Side-chain choices in a minibinder for ribosomal protein S3

A helix gives a binder little to grip. Its backbone is largely hydrogen-bonded to itself, so recognition depends mostly on matching a long strip of side chains. On this target, 30S ribosomal protein S3, the strip runs from mostly small and aliphatic residues, through an aromatic stretch containing a histidine, to a charged end. All structures and binding effects described here are computed predictions, not measurements.

Target sequence: MDYFIIVAVTVAGLYFHWWLYVRIKRWMDRDLALSLAGQDEQKKTYMLQQLARAQEQGVKRRDLPQWLKTAAAGYPDTKAPDARASSSPLAGGS

Starting binder sequence: PSEEEKKAMIKLTKKGMALNIAALKFISKLLIDYIKNAFPDMLEDRKAALKLEREFSKSNAEIYLLDIEIIKNN

The two are predicted to dock like this:
Amino acid sequence: MDYFIIVAVTVAGLYFHWWLYVRIKRWMDRDLALSLAGQDEQKKTYMLQQLARAQEQGVKRRDLPQWLKTAAAGYPDTKAPDARASSSPLAGGS
Amino acid sequence: PSEEEKKAMIKLTKKGMALNIAALKFISKLLIDYIKNAFPDMLEDRKAALKLEREFSKSNAEIYLLDIEIIKNN
């Protein structure tokens, strides 16, 4: 009986720290993806989606920086042509 | 429980506490180092994690200390 409490508290503590360690590693990966997006909010969303795809494909953390750099290069940095945001209404005023 | 059994249980409790303190030191150093180098946008989540780590470790230590007192008083 008396050993049960000691073992339970010790195991719970170690499990909690393991769980937290895993979460910290995930945060480090998210910071990397967001650092490649700069200040573009649409690119931030794109990069987080690419991070999720890398994790689903089993990309190792050591390969992740290059994988994310490749994904970032595939996203057009000049979004005005892709946005087609009706900046042409300037002419539509006619 | 005999006095020798009480002493053995207290010794085991202190060993368990030491393991959790070692884990605390490792995770806290990792979090502090990461907070100093993290993007500002993600800083609040890291601070919340550090606070959670400290609160859990305090509660965990309190349980160990209470268990030692129960052993001594029985």

The 74-residue minibinder lays two helices, joined by a loop, along this strip. Each round edits the running best, initially the starting design, and is compared with it. Edits carry forward only when the variant ranks higher.

Round 1. The edit under study is R46A, and predicted binding worsens. In binder helix 2, R46 forms a salt bridge with target D31, rests against target W27 and hydrogen-bonds to its backbone. Alanine has neither the charge nor the reach for this, a plausible cause, although the variant cannot be placed reliably on the target.

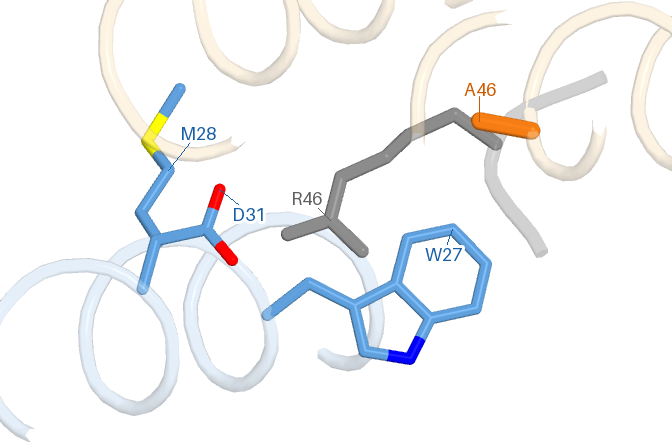
R46A overlaid on the earlier pose, with the old side chain gray, the new one orange and target W27, M28 and D31 blue. In every panel, a dashed line is a polar contact in that particular model; the text follows the consensus of the predictions, so the two can differ.

Round 2. I'd call Y64V a loser for predicted binding. Y64, in binder helix 2, lies against target V9 and hydrogen-bonds to the side chain and backbone of target T10. Valine has no hydroxyl, and losing those bonds may matter in this background, but the variant's position is too uncertain to tell.

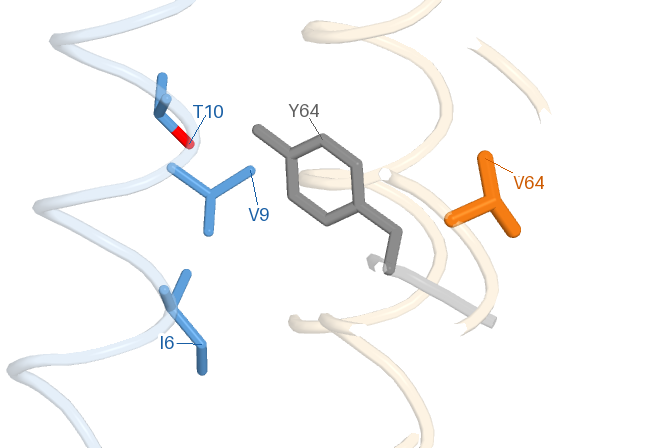
Y64V overlaid on the earlier pose, near target I6, V9 and T10.

Round 3. The F39L change is predicted to hurt binding. F39 sits in the binder's loop and contacts target S35. Leucine keeps the hydrophobic character but gives up the flat ring. With no dependable model of the new complex, the contacts leave the loss unexplained.

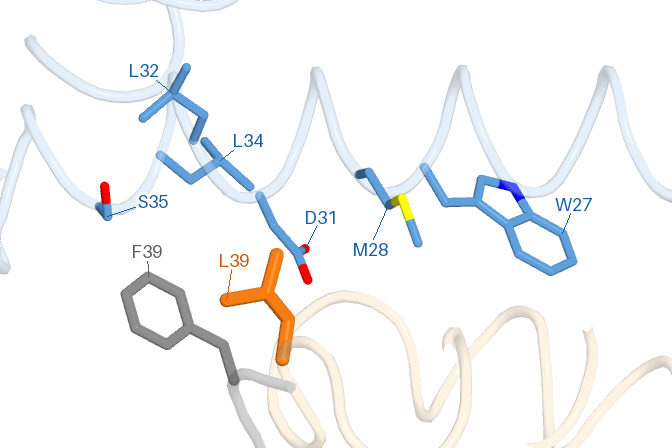
F39L overlaid on the earlier pose, near target residues including D31 and S35.

Round 4. Here we consider L19Q + D45L + L52I, and computed binding worsens. Binder L19, in helix 1, grazes target T10 and L14. In helix 2, D45 grazes target W27 and L52 leans on target F16. The variant has no reliable placement, and none of the edits can be blamed individually.

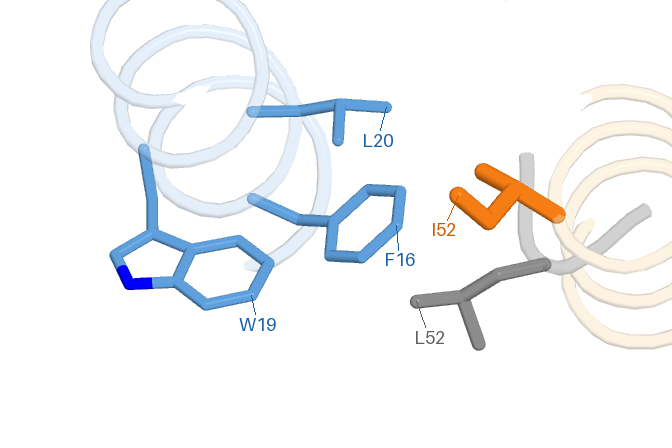
L52I overlaid on the earlier pose, near target F16, W19 and L20.

Round 5. I'd count A23P + L24H + A38Y as a loss for predicted binding. In binder helix 1, A23 sits against target H17 and L24 brushes it, while loop residue A38 skims target D31. Proline lacks the backbone NH that a helix needs, making it a suspect, but the edits come together and the new geometry is uncertain.

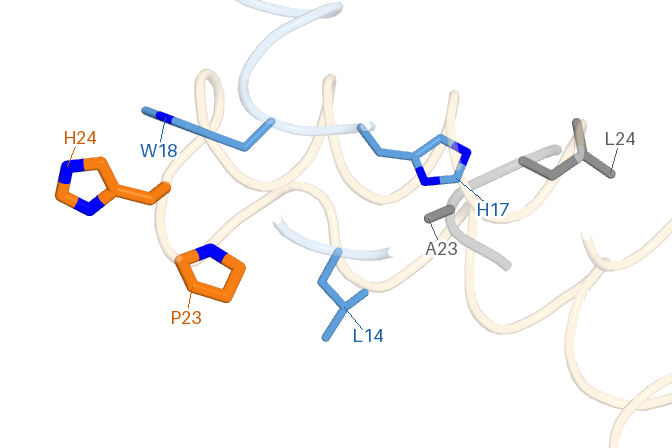
A23P + L24H overlaid on the earlier pose, near target L14, H17 and W18.

Round 6. The L30Y change is expected to hurt binding. L30, in binder helix 1, fits against target Y21 and I24. Tyrosine may be too bulky or polar for that spot, though its contacts cannot be assigned with confidence. The starting design remains the running best.

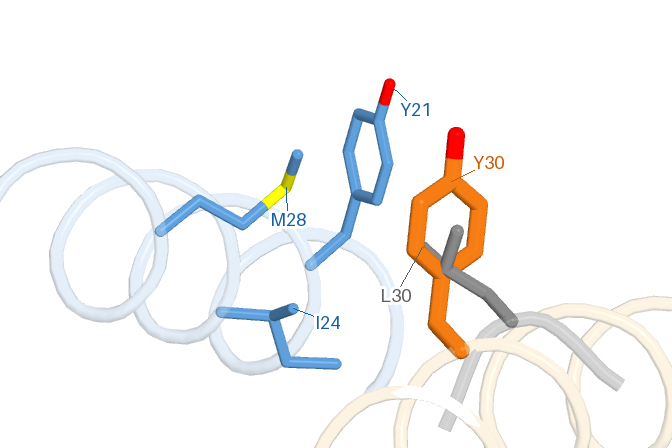
L30Y beside target Y21, I24 and M28.

Round 7. The edits at issue are L24H + F39P + D67I, and predicted binding improves greatly. Binder H24 brushes target H17, as leucine does. In the loop, P39 gives up target S35 and skims target D31. In helix 2, D67 hardly reaches target I5 and I6, whereas I67 settles against I5. Binder N20 also gains a hydrogen bond to the target backbone at T10, while binder N60 loses its bond at target V9. Isoleucine plausibly suits this nonpolar patch better than a carboxylate, and proline may stiffen the loop, but neither effect is isolated. All three edits carry forward.

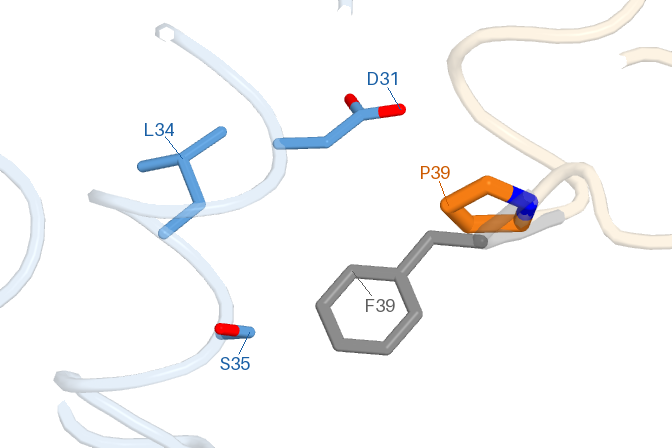
F39P beside target D31, L34 and S35.

Round 8. I'd call S57H neutral for predicted binding. S57, in binder helix 2, only just reaches target H17, and histidine finds no lasting contact. The position appears to contribute little, and serine stays.

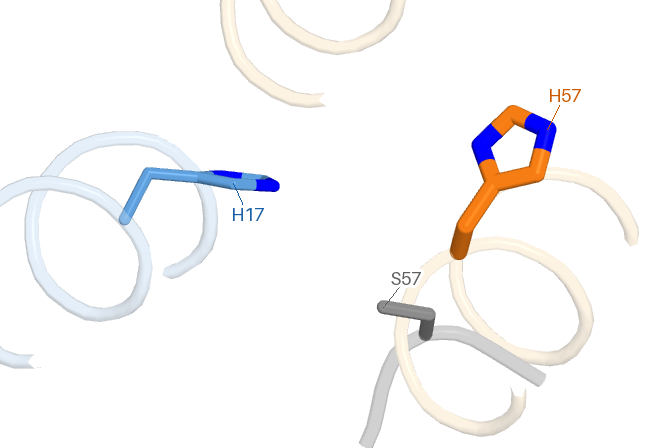
S57H beside target H17.

Round 9. The N20T + A23Y + Y34M change hurts modelled binding badly. All three positions lie in binder helix 1. N20 covers target G13 and hydrogen-bonds to the target backbone at T10 and L14, while A23 meets target H17. Y34 rests on target W27 and M28, bonding to their backbone and to target D31. Disturbing so much of one helix face may be the cause, but no trustworthy pose is available to confirm it.

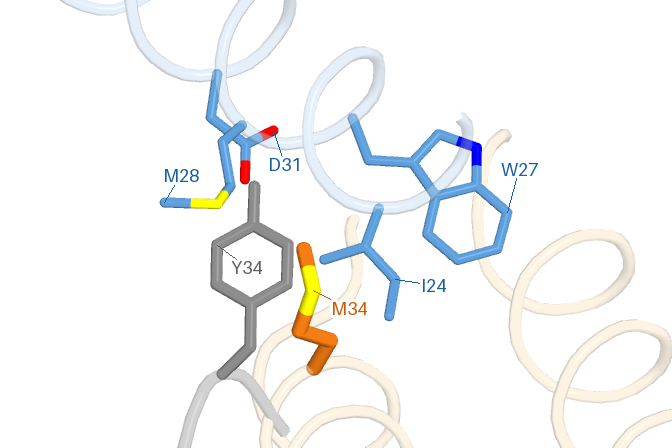
Y34M beside target I24, W27, M28 and D31.

Round 10. Here the edit is H24S, and predicted binding holds. Binder H24 only brushes target H17, while serine sits more closely against it. The closer contact brings no evident advantage, so the running best keeps histidine.

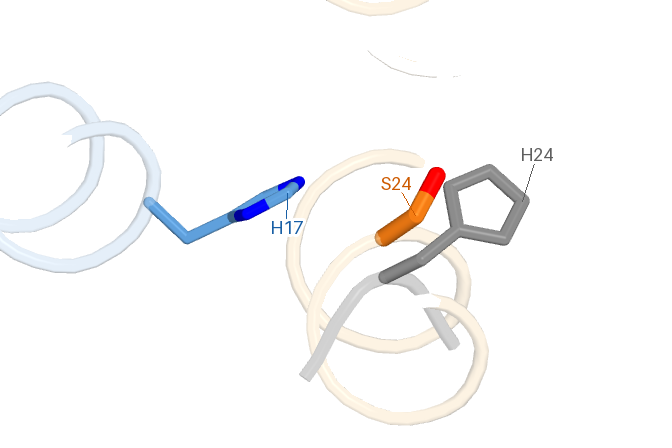
H24S beside target H17.

Round 11. I'd rate L52K neutral for computed binding. Binder L52 lies against target F16 and W19, whereas lysine merely grazes F16. This packing seems dispensable, at least when the replacement is comfortable in a helix. Leucine stays.

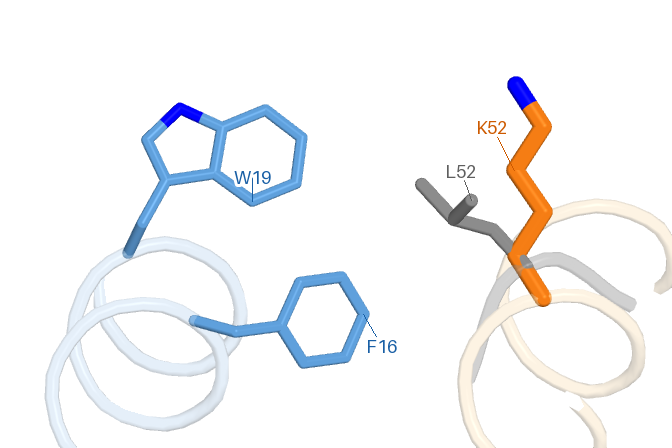
L52K beside target F16 and W19.

Round 12. The D45E change is predicted to help binding. Binder D45 scarcely reaches target W27, but glutamate hydrogen-bonds to it and forms a salt bridge with target R23. The charge is unchanged, so the likely benefit is the reach of an extra methylene. Nearby, binder L31 gains contact with target W27, and binder Y34 gains target I24 while losing its hydrogen bonds to target D31 and the W27 backbone. E45 carries forward.

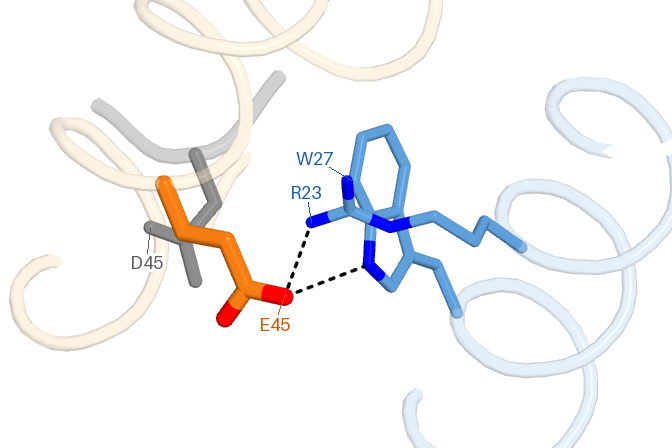
D45E beside target R23 and W27.

Round 13. We turn to G16Q, and modelled binding worsens. G16, in binder helix 1, hardly meets target T10. Glutamine contacts target I6 and T10 and hydrogen-bonds to the latter, and binder Y34 recovers its lost bonds. However, binder N20 loses its bonds to the target backbone, and binder L31 leaves target W27. The larger side chain may prevent close approach, costing more than it adds.

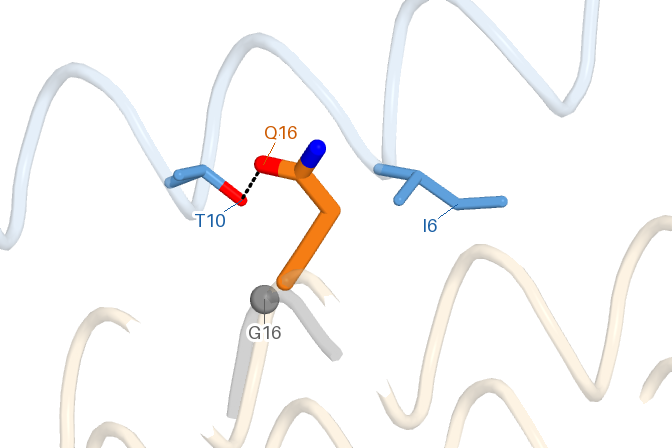
G16Q beside target I6 and T10.

Round 14. I'd call E45F + N60S + I70L, all in binder helix 2, a loser for predicted binding. F45 rests on target W27 but forfeits the hydrogen bond to it and the salt bridge with target R23. S60 loses faint contact with target V9 and G13, and position 70 stays off the interface. Among other shifts, binder N20 loses its backbone bond at target L14. The missing salt bridge is a reasonable suspect, though not tested alone.

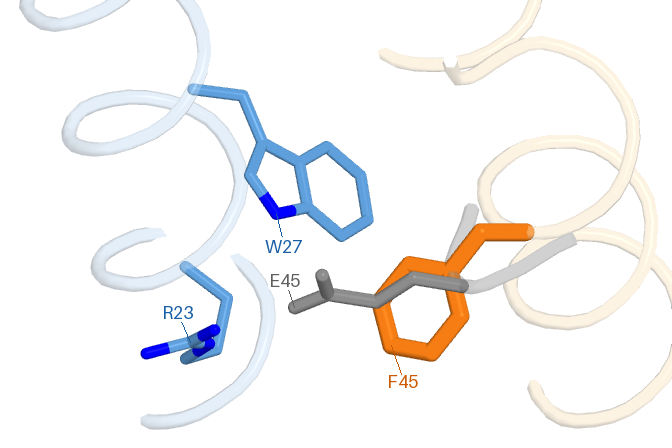
E45F beside target R23 and W27.

Round 15. The A23N + D41N + E53A change hurts predicted binding severely. Binder N23 still meets target H17. In helix 2, N41 loses aspartate's salt bridge with target R30, and A53 loses glutamate's hydrogen bond to target H17, only skimming target F16 and L20. Binder N20's bonds to the target backbone also disappear. Removing the carboxylates probably matters, but the blame cannot be apportioned.

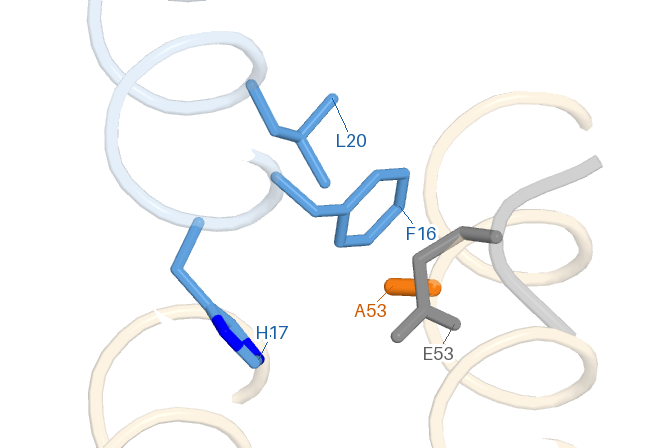
E53A beside target F16, H17 and L20.

Round 16. The edits under study are N20H + H24S + Y64T, and computed binding holds. Binder H20 preserves the backbone bonds at target T10 and L14 and extends its packing from target G13 to both of them. S24 brushes target H17. T64 loses tyrosine's hold on target V9 and T10, while binder I67 picks up V9. Gains may offset losses, so Y64 appears replaceable in some settings. The running best is unchanged.

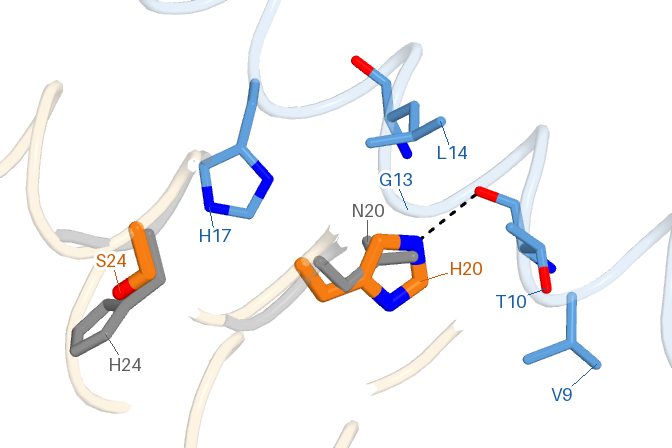
N20H + H24S beside target V9, T10, G13, L14 and H17.

Round 17. I'd count L52P as a loss for predicted binding. Proline only grazes target F16, but so does lysine, which is tolerated here. Distortion of binder helix 2 is therefore the likelier explanation. Consistent with that, binder D41 loses its salt bridge with target R30, and binder L31 and Y34 lose contact with target W27 and I24, respectively.

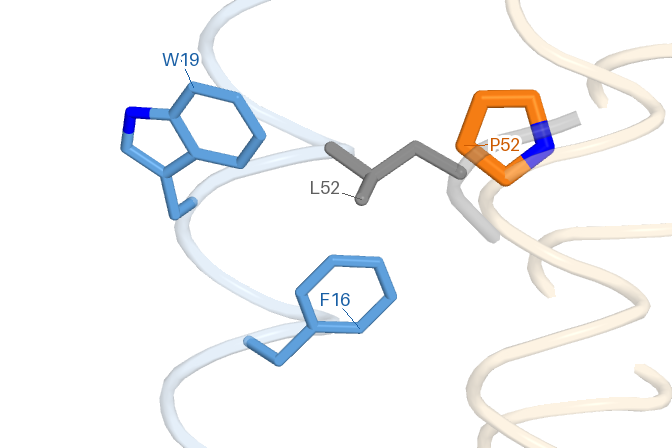
L52P beside target F16 and W19.

Round 18. The L31Q change is neutral for modelled binding. L31, in binder helix 1, touches target I24 and W27, whereas glutamine makes no persistent contact. Binder I27 and Y34 also lose some packing, while binder E53 gains target F16. The contacts do not readily explain this tolerance. Leucine stays.

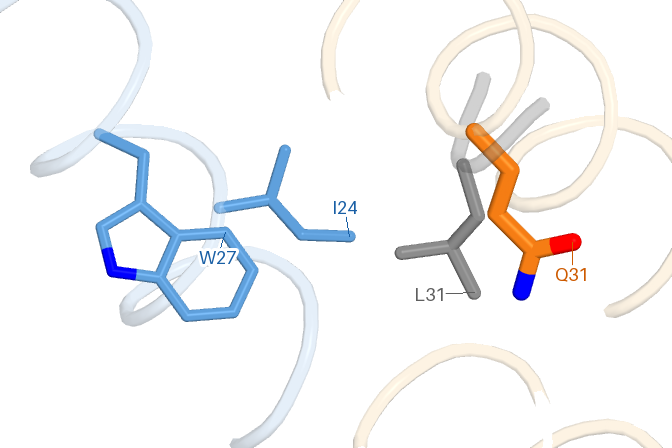
L31Q beside target I24 and W27.

Round 19. Here we consider Y34L, and predicted binding improves. Binder Y34 lies against target I24, W27 and M28, and leucine keeps I24 and W27. In this background tyrosine no longer bonds to target D31, so a compact hydrophobe may fit more comfortably, though no added contact accounts for the gain. L34 carries forward.

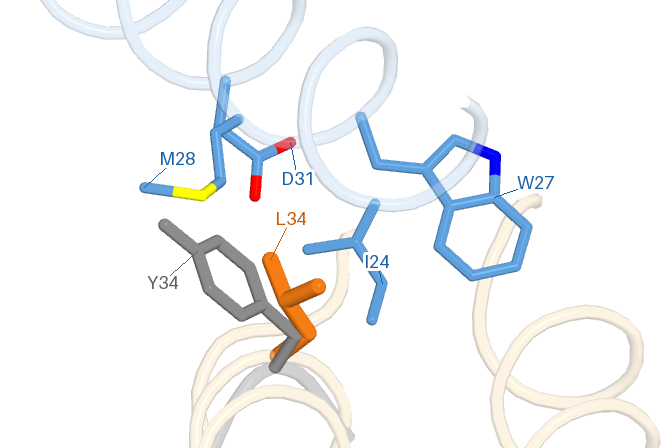
Y34L beside target I24, W27, M28 and D31.

The overall best is the starting design with L24H + Y34L + F39P + D45E + D67I. It ranks far above the start in predicted binding, and its interface is modelled with confidence.

Final binder sequence: PSEEEKKAMIKLTKKGMALNIAAHKFISKLLIDLIKNAPPDMLEERKAALKLEREFSKSNAEIYLLIIEIIKNN

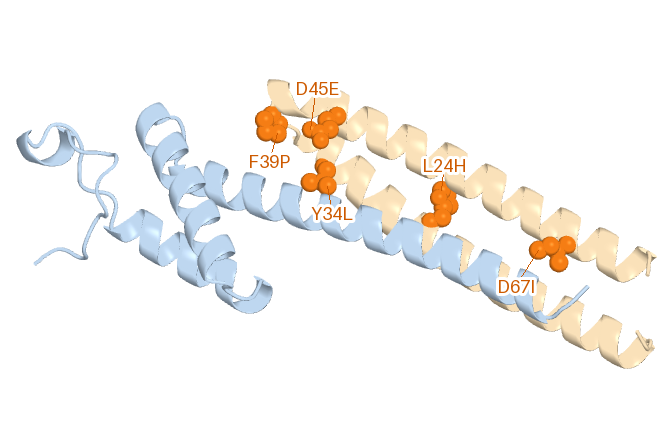
The whole final complex, with the target pale blue, the binder pale orange and side chains that differ from the start as orange spheres.

The predictions favor a long hydrophobic face. Binder M9 and L12 cover target Y3 and I6, and binder I63 and Y64 meet target V9. Binder F56 lies over target G13, F16 and H17. Binder F26, I27, L30 and L34 follow the ridge of target Y21, I24 and W27, with leucine preferred to tyrosine at 30 and 34. Binder H24, P39 and I67 are favored as a set, although serine serves about as well at 24.

They also favor polar groups long enough to reach their partners: binder E45 for target R23, D41 for target R30, R46 for target D31 and E53 for target H17. Binder position 20 suits a side chain that can hydrogen-bond to the target backbone near G13, as both asparagine and histidine do.

The predictions argue against stripping those charges, replacing binder G16 with something as large as glutamine, putting proline within the helices, or shortening binder Y64 without compensation. They leave more freedom at binder positions 31, 52 and 57, which accept glutamine, lysine and histidine, respectively.